User: The target is NADH dehydrogenase from Dictyostelia.

Target sequence: MEPYSRAELIVSVDSIWSVCERTMYAFEKCKIDNGNDPQACLKYSVSVAGCTQKIMREITKTCKPELDKAVHCVEENNMRTLKCTKETEELFKCFKTNSFEKLVLLIIDLYKN

Starting binder sequence: MTYKEFKELEKKFSEEELEEIEDEALEEIEEIEKESPNNPSSPFSRDFNGNYPQILFKIKKDKVLKKLK

Predicted complex (target, then binder):
């Protein structure tokens, strides 16, 4: 059911936050205001998940080697990203370098929603 | 606090302290996941993995702020 592993998501959080920050803060504010009621913040939860999946799709397409190296490192280190700082930084650098044009398109698409 | 501000705040802690916080946060998020129904019809539990980066940030932020007390 889940298209991306927990390891893939963990090593990619900087890339995800770099694009999805506004939707993530909107979801957090909604949860603070409504006490984590599942129905109260549904549209924000869907937006966060959609943005996350779009970023992971771009990483998988353009930075697969860097993603695989970072995933391998955290899987060998009990999911501790702090043991794998070099690998996660190279993944983020790859994402920024190779996805610049697509970042503009992703931001525009987020505003459609 | 912004994500960038949080990353700067983390630099004030030792590597060992940050590793402890990460371990505790991963344990807490696993417990939250167990409470969420694994029902495809529930938007909250269906979107858990997609919301994971936001959920993890909230937990880590709360734990860092507790250590500042």
């Amino acid at each position: 059911m889940e298209p991306y592993s927990r390891a893939e998501l963990i090593v990619s959080v900087d890339s995800i936050w770099s694009v999805c920050e506004r939707t993530m803060y909107a979801f957090e504010k909604c949860k603070i205001d409504n006490g984590n009621d599942p129905q109260a913040c549904l549209k924000y939860s869907v937006s966060v998940a959609g943005c996350t999946q779009k970023i992971m799709r771009e990483i998988t397409k353009t930075c697969k080697p860097e993603l695989d190296k970072a995933v391998h490192c955290v899987e060998e280190n009990n999911m501790r990203t702090l043991k794998c700082t070099k690998e996660t930084e190279e993944l983020f650098k790859c994402f920024k370098t190779n996805s610049f044009e697509k970042l503009v398109l992703l931001i525009i698409d987020l505003y459609k929603n | 606090m912004t994500y960038k501000e949080f990353k700067e705040l983390e630099k004030k802690f030792s590597e060992e302290e940050l590793e402890e916080i990460e371990d505790e946060a991963l344990e807490e998020i696993e417990e939250i996941e167990k409470e969420s129904p694994n029902n495809p019809s529930s938007p909250f539990s269906r979107d858990f993995n997609g919301n994971y980066p936001q959920i993890l940030f909230k937990i880590k932020k709360d734990k860092v702020l507790k250590k500042l007390k």

Expert: Every structure and binding effect discussed here is a computed prediction, not a measurement.

User: What happens with N51A and K58Y, both in the binder's third helix?

Expert: The pair is predicted to be neutral, so the starting design remains the baseline. N51 hydrogen-bonds to target S45 and rests against target F27 and V48, whereas alanine loses the bond and hardly reaches those two. Y58 keeps the lysine's contact with target E28, adds target W17 and bonds to the backbone of target M24. A gain at one position may offset a loss at the other.

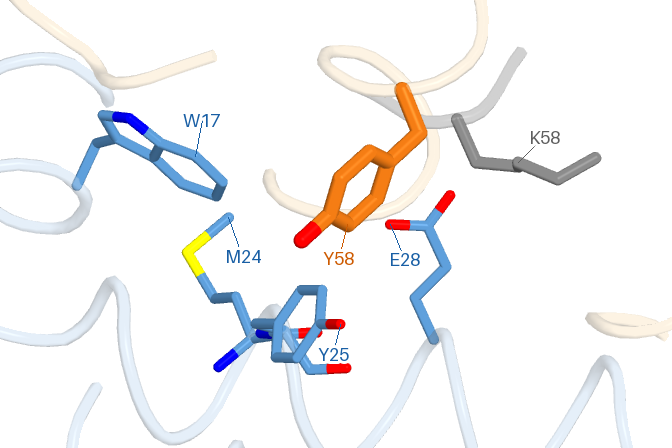
K58Y beside target W17, M24, Y25 and E28, with the old side chain gray, the new one orange and target residues blue. In every panel, a dashed line is a polar contact in that particular model; the text follows the consensus of the predictions, so the two can differ.

User: What about N51L, K58F and K61M in that helix?

Expert: These swaps are predicted to be tolerated, with no advantage, and are not kept. L51 lies against target F27, S45 and V48 but cannot make the asparagine's hydrogen bond. F58 spreads over target W17, M24 and E28, while position 61 has no lasting partner before or after.

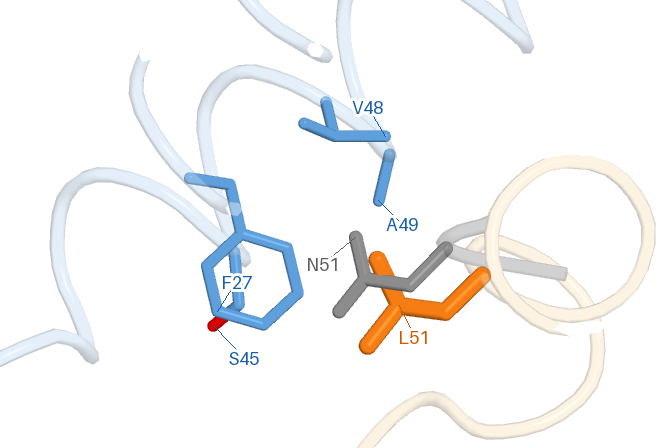
N51L with target F27, S45, V48 and A49.

User: And F57V alone, also in helix 3?

Expert: This variant is a better predicted binder and becomes the baseline. Both phenylalanine and valine sit against target W17, so the contacts do not readily explain the gain. Perhaps the smaller hydrophobic side chain fits more easily beside the bulky tryptophan.

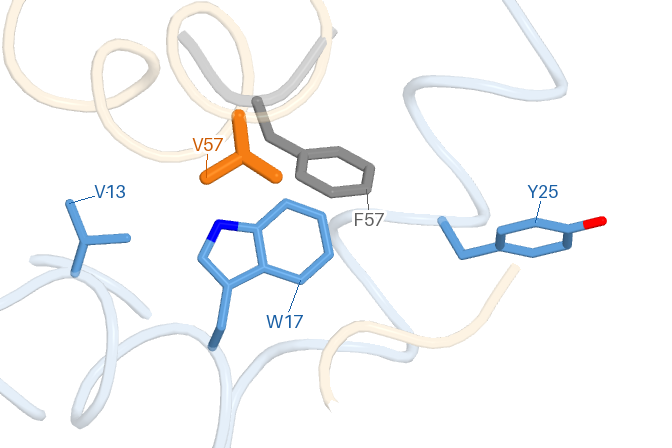
F57V with target V13, W17 and Y25.

User: How do L18K, E22R and L26K in helix 2 fare?

Expert: They are predicted to be severely damaging and are dropped. In the baseline, E22 hydrogen-bonds to target T81 and the backbone of target T81 and L82, L26 leans on target M79 and R80, and L18 grazes target L82. The variant cannot be placed reliably, so its contacts are unknown. Added positive charge near target R80 is a plausible cause, though no swap is tested separately.

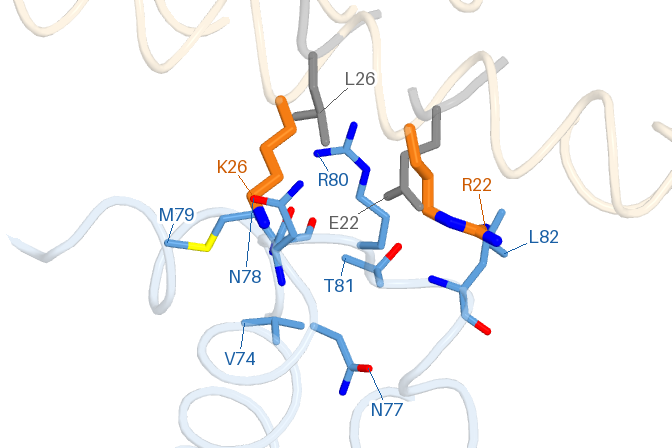
E22R and L26K overlaid on the baseline's pose, near target M79, R80, T81 and L82.

User: What do Y3Q, E22S and D47A do?

Expert: They give a far poorer predicted binder, and the baseline stands. Y3 in helix 1 normally bonds to target D14 and lies against target W17, while D47 in the loop touches target A49. No dependable binding arrangement emerges for the variant. Glutamine lacks the aromatic ring, and serine is probably too short for the bonds E22 makes around target T81, so either loss could matter.

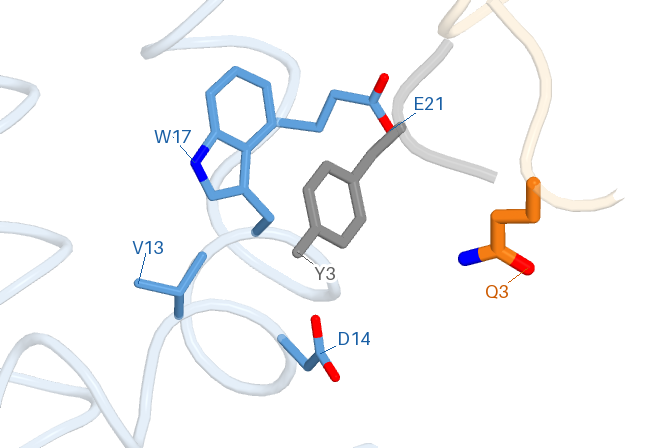
Y3Q superimposed on the baseline's pose, with target V13, D14, W17 and E21.

User: How about L18I, R46H and Y52T?

Expert: This variant underperforms in silico and is set aside. Y52 in helix 3 covers target R6 and I10, but threonine only brushes target L9, and binder N49 loses its bond to target R6. I18 meets target L82 more closely than leucine does, and loop position 46 stays at the fringe of target L42. Losing the tyrosine's broad surface seems the likeliest cause.

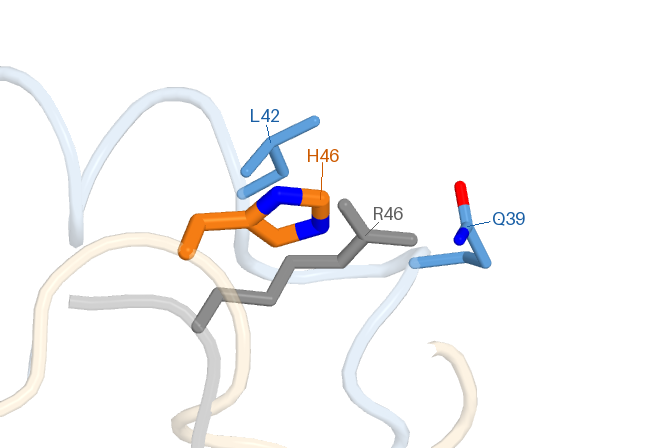
R46H with target Q39 and L42.

User: And L18F with R46L?

Expert: The predicted effect is neutral, leaving the baseline unchanged. Both hydrophobic replacements turn glancing contacts into fuller ones, F18 with target L82 and L46 with target L42. However, binder E22 loses its hold on target L82, and binder E19 its salt bridge to target K83, which may cancel the benefit.

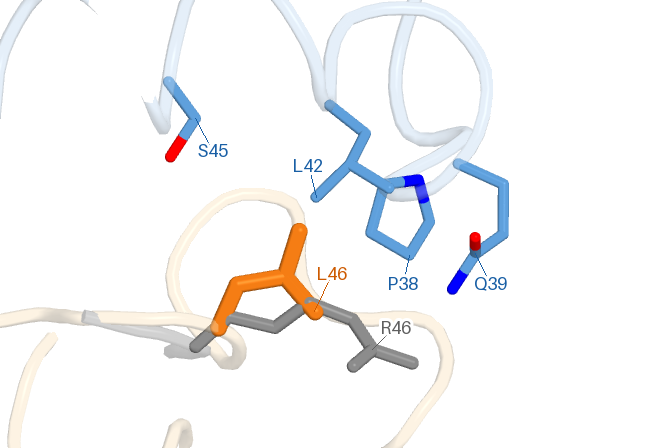
R46L with target P38, Q39, L42 and S45.

User: What comes of Y3R, L18P and N49D?

Expert: The combination is predicted to be strongly deleterious and is discarded. Its position on the target is too uncertain to describe. Arginine removes the ring that meets target D14 and W17, and proline may disrupt helix 2. Aspartate adds charge in helix 3, where N49 bonds to target R6 and the backbone of target Y4. Any of these could contribute.

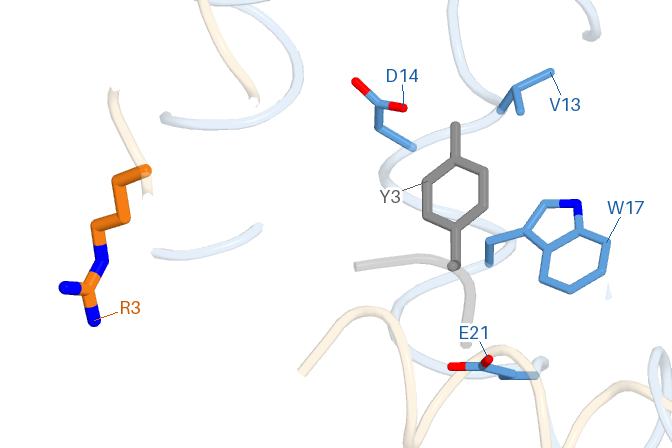
Y3R laid onto the baseline's pose, beside target V13, D14, W17 and E21.

User: What about P43I and F44Y in the loop, together with K58F?

Expert: This variant outperforms the baseline in silico, and all three swaps carry forward. Where proline only skims target P38 and S45, I43 nestles against target F27, K31 and P38, and its backbone bonds to target S45. F44 merely rests on target K31, whereas Y44 hydrogen-bonds to it and contacts target F27. F58 extends the lysine's contact with target E28 to target W17, M24 and Y25.

Better coverage of this largely hydrophobic surface probably helps. The credit belongs to the group, especially as K58F also appears in an earlier neutral variant.

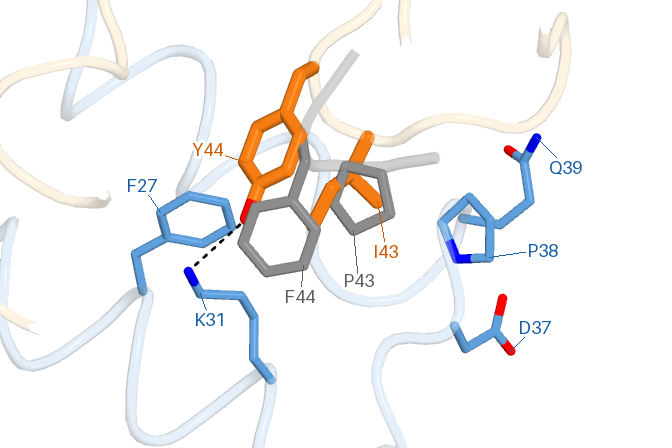
P43I and F44Y with target F27, K31, D37, P38 and Q39.

User: How do S36A, N51L and K61M compare with that baseline?

Expert: They are predicted to be neutral and are not adopted. L51 trades the hydrogen bond to target S45 for nonpolar contact with target F27 and V48. M61 similarly exchanges a bond to target Y25 for contact with target W17. Position 36 in helix 2 stays off the interface, and the trades appear to balance.

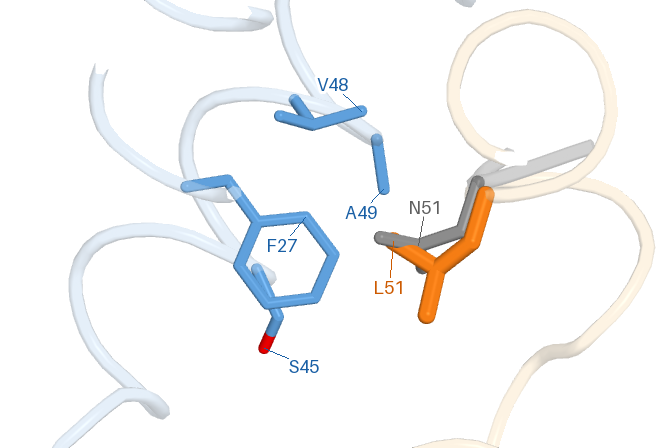
N51L among target F27, S45, V48 and A49.

User: What happens with E15D and E22F in helix 2?

Expert: The result is a much poorer predicted binder, so neither is kept. E15 has no stable target contact, whereas phenylalanine cannot reproduce the side-chain hydrogen bonds of E22 around target T81 and L82. The variant has no trustworthy modelled placement. Suspicion falls on E22, since every variant replacing it fares very badly, although always alongside other swaps.

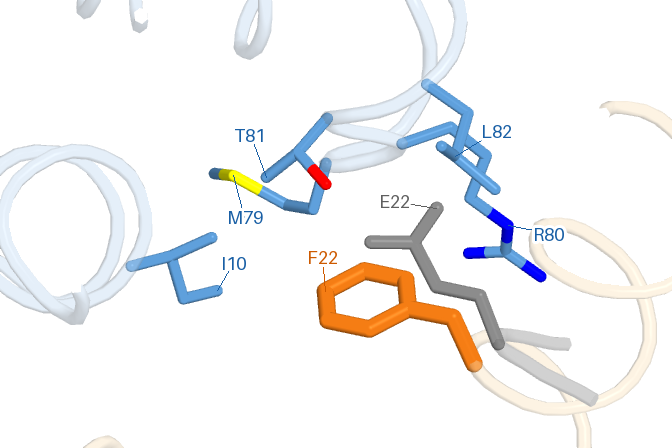
E22F overlaid on the baseline's pose, with target I10, M79, R80, T81 and L82.

User: And Y3T, S41N and G50M?

Expert: Together they are predicted to be deleterious, and the baseline holds. T3 still touches target W17 but loses the bonds to target D14 and E21. M50 in helix 3 keeps the glycine's backbone bond to target T52 and adds contact with target Y4, L9, A49 and Q53. Loop position 41 scarcely reaches target P38 either way. The lost tyrosine may outweigh the new contacts, or methionine may crowd a close approach.

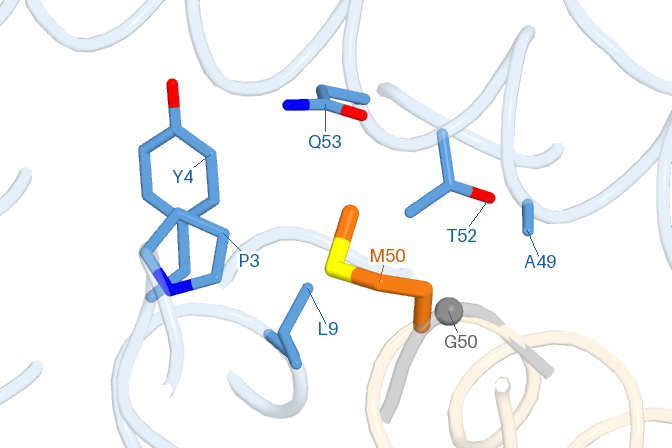
G50M with target Y4, L9, A49, T52 and Q53.

User: What about G50A with K61Q?

Expert: This pair underperforms in silico and is left behind. A50 retains the backbone bond to target T52 and gains contact with target A49, while Q61 bonds to target Y25 just as lysine does. Binder Q54 loses its bond to target E28, but the contacts offer no clear explanation. Both variants that enlarge G50 do worse, tentatively suggesting that glycine suits this spot.

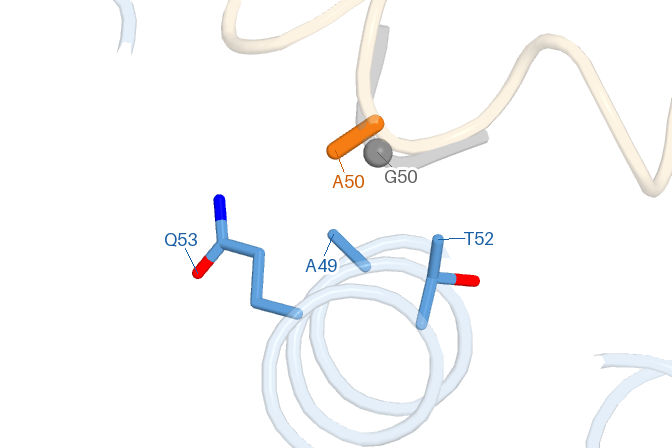
G50A with target A49, T52 and Q53.

User: What does L65K in helix 3 do alone?

Expert: It is predicted to be damaging, so leucine stays. Neither side chain makes lasting contact with the target. Elsewhere, binder M1 loses its backbone bond to target Y25, while binder K7 gains a salt bridge to target D14. The effect seems indirect, perhaps through how the binder's own helices fit together.

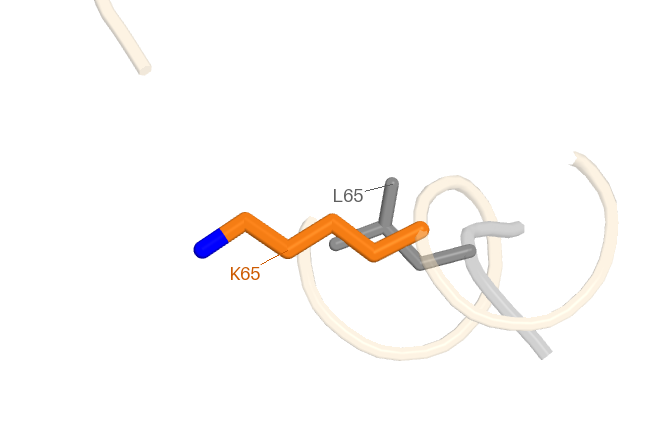
L65K, with no target residue near enough to be drawn.

User: And Q54K, in the same helix?

Expert: That swap underperforms by a wide margin in silico and is rejected. Q54 hydrogen-bonds to target E28, K31 and the backbone of target M24. Lysine still lies against target M24, F27 and V48 but makes none of those bonds, and binder I43 and Y44 lose interactions with target K31.

Glutamine both donates and accepts hydrogen bonds, whereas lysine only donates and brings positive charge near target K31. That charge may be important, since the neutral N51A and K58Y variant also loses the bonds from Q54 to target E28 and K31.

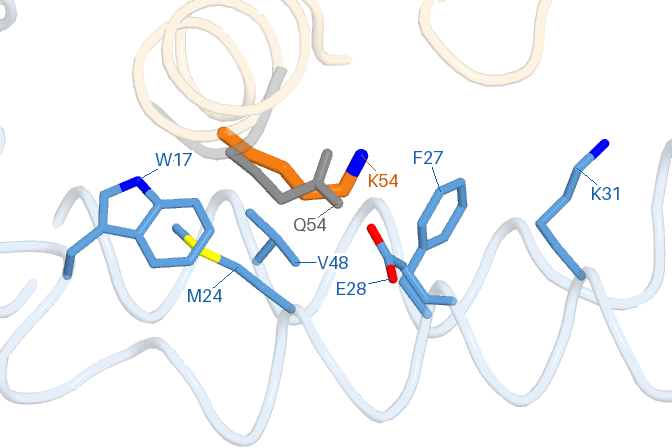
Q54K with target W17, M24, F27, E28, K31 and V48.

User: How do E15R and R46D fare?

Expert: They are predicted to be highly deleterious and are not retained. R15 gains a bond to the backbone of target L82, but D46 gives up the arginine's contact with target V46. Nearby, binder I43 loses target F27 and binder Y44 its bond to target K31. Reversing the charge at position 46 may unsettle the loop, though the two swaps cannot be separated.

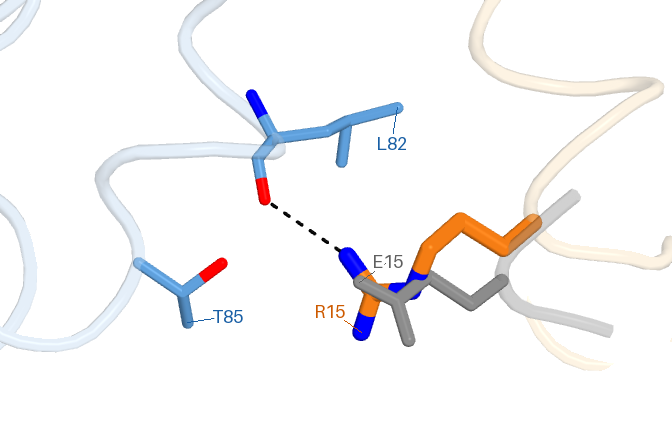
E15R with target L82 and T85.

User: What about N51L by itself?

Expert: Alone, it makes a poorer predicted binder, so asparagine remains. Leucine touches target S45 and V48 but forfeits the hydrogen bond to that serine, and binder F58 loses contact with target W17. A small polar side chain seems preferable here. The companion swaps in the earlier neutral variants may mask this cost.

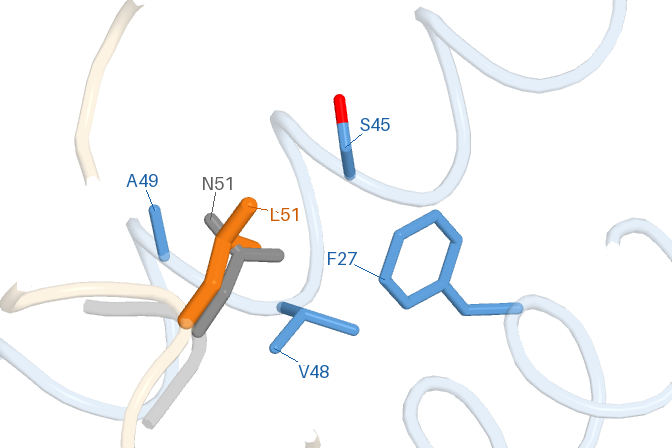
N51L beside target F27, S45, V48 and A49.

User: What happens with P37K and K61M?

Expert: The pair is predicted to be beneficial and joins the baseline. M61 replaces the lysine's bond to target Y25 with nonpolar contact on target W17, which binder V57 and F58 also touch. Position 37 has no steady target partner either way, but removing proline may relieve strain in helix 2. K61M also occurs in two neutral variants, so it cannot take the credit alone.

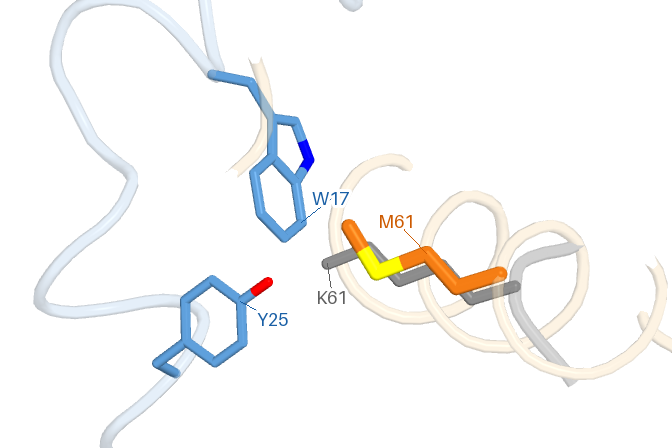
K61M with target W17 and Y25.

User: Which design is best overall?

Expert: It is the current baseline, a far better predicted binder than the start, with a confidently modelled interface. It carries P37K, P43I, F44Y, F57V, K58F and K61M.

Final sequence: MTYKEFKELEKKFSEEELEEIEDEALEEIEEIEKESKNNPSSIYSRDFNGNYPQILVFIKMDKVLKKLK

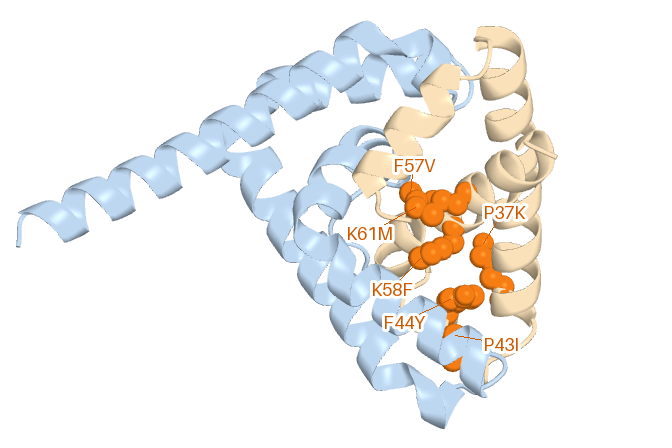
The whole final complex, with the target pale blue, the binder pale orange and side chains that differ from the start as orange spheres.

User: What does this target want from a binder?

Expert: The predictions favor hydrophobic coverage around precisely placed polar groups. Binder V57, F58 and M61 gather around target W17, while I43 and Y44 in the loop cover target F27 and K31. Single swaps give the clearest support for valine over phenylalanine at 57, for glutamine at 54 bonding to target M24, E28 and K31, and for asparagine at 51 bonding to target S45.

Evidence from combined swaps is less direct. It favors glutamate at binder position 22 against target T81 and L82, tyrosine at 3 against target D14 and W17, tyrosine at 52 against target R6 and I10, and glycine at 50 beside target T52.

The predictions argue against lysine at binder position 54 and, more tentatively, against positive charge facing target R80 or aspartate at binder position 46. They also favor keeping binder L65, a reminder that a residue can matter without touching the target.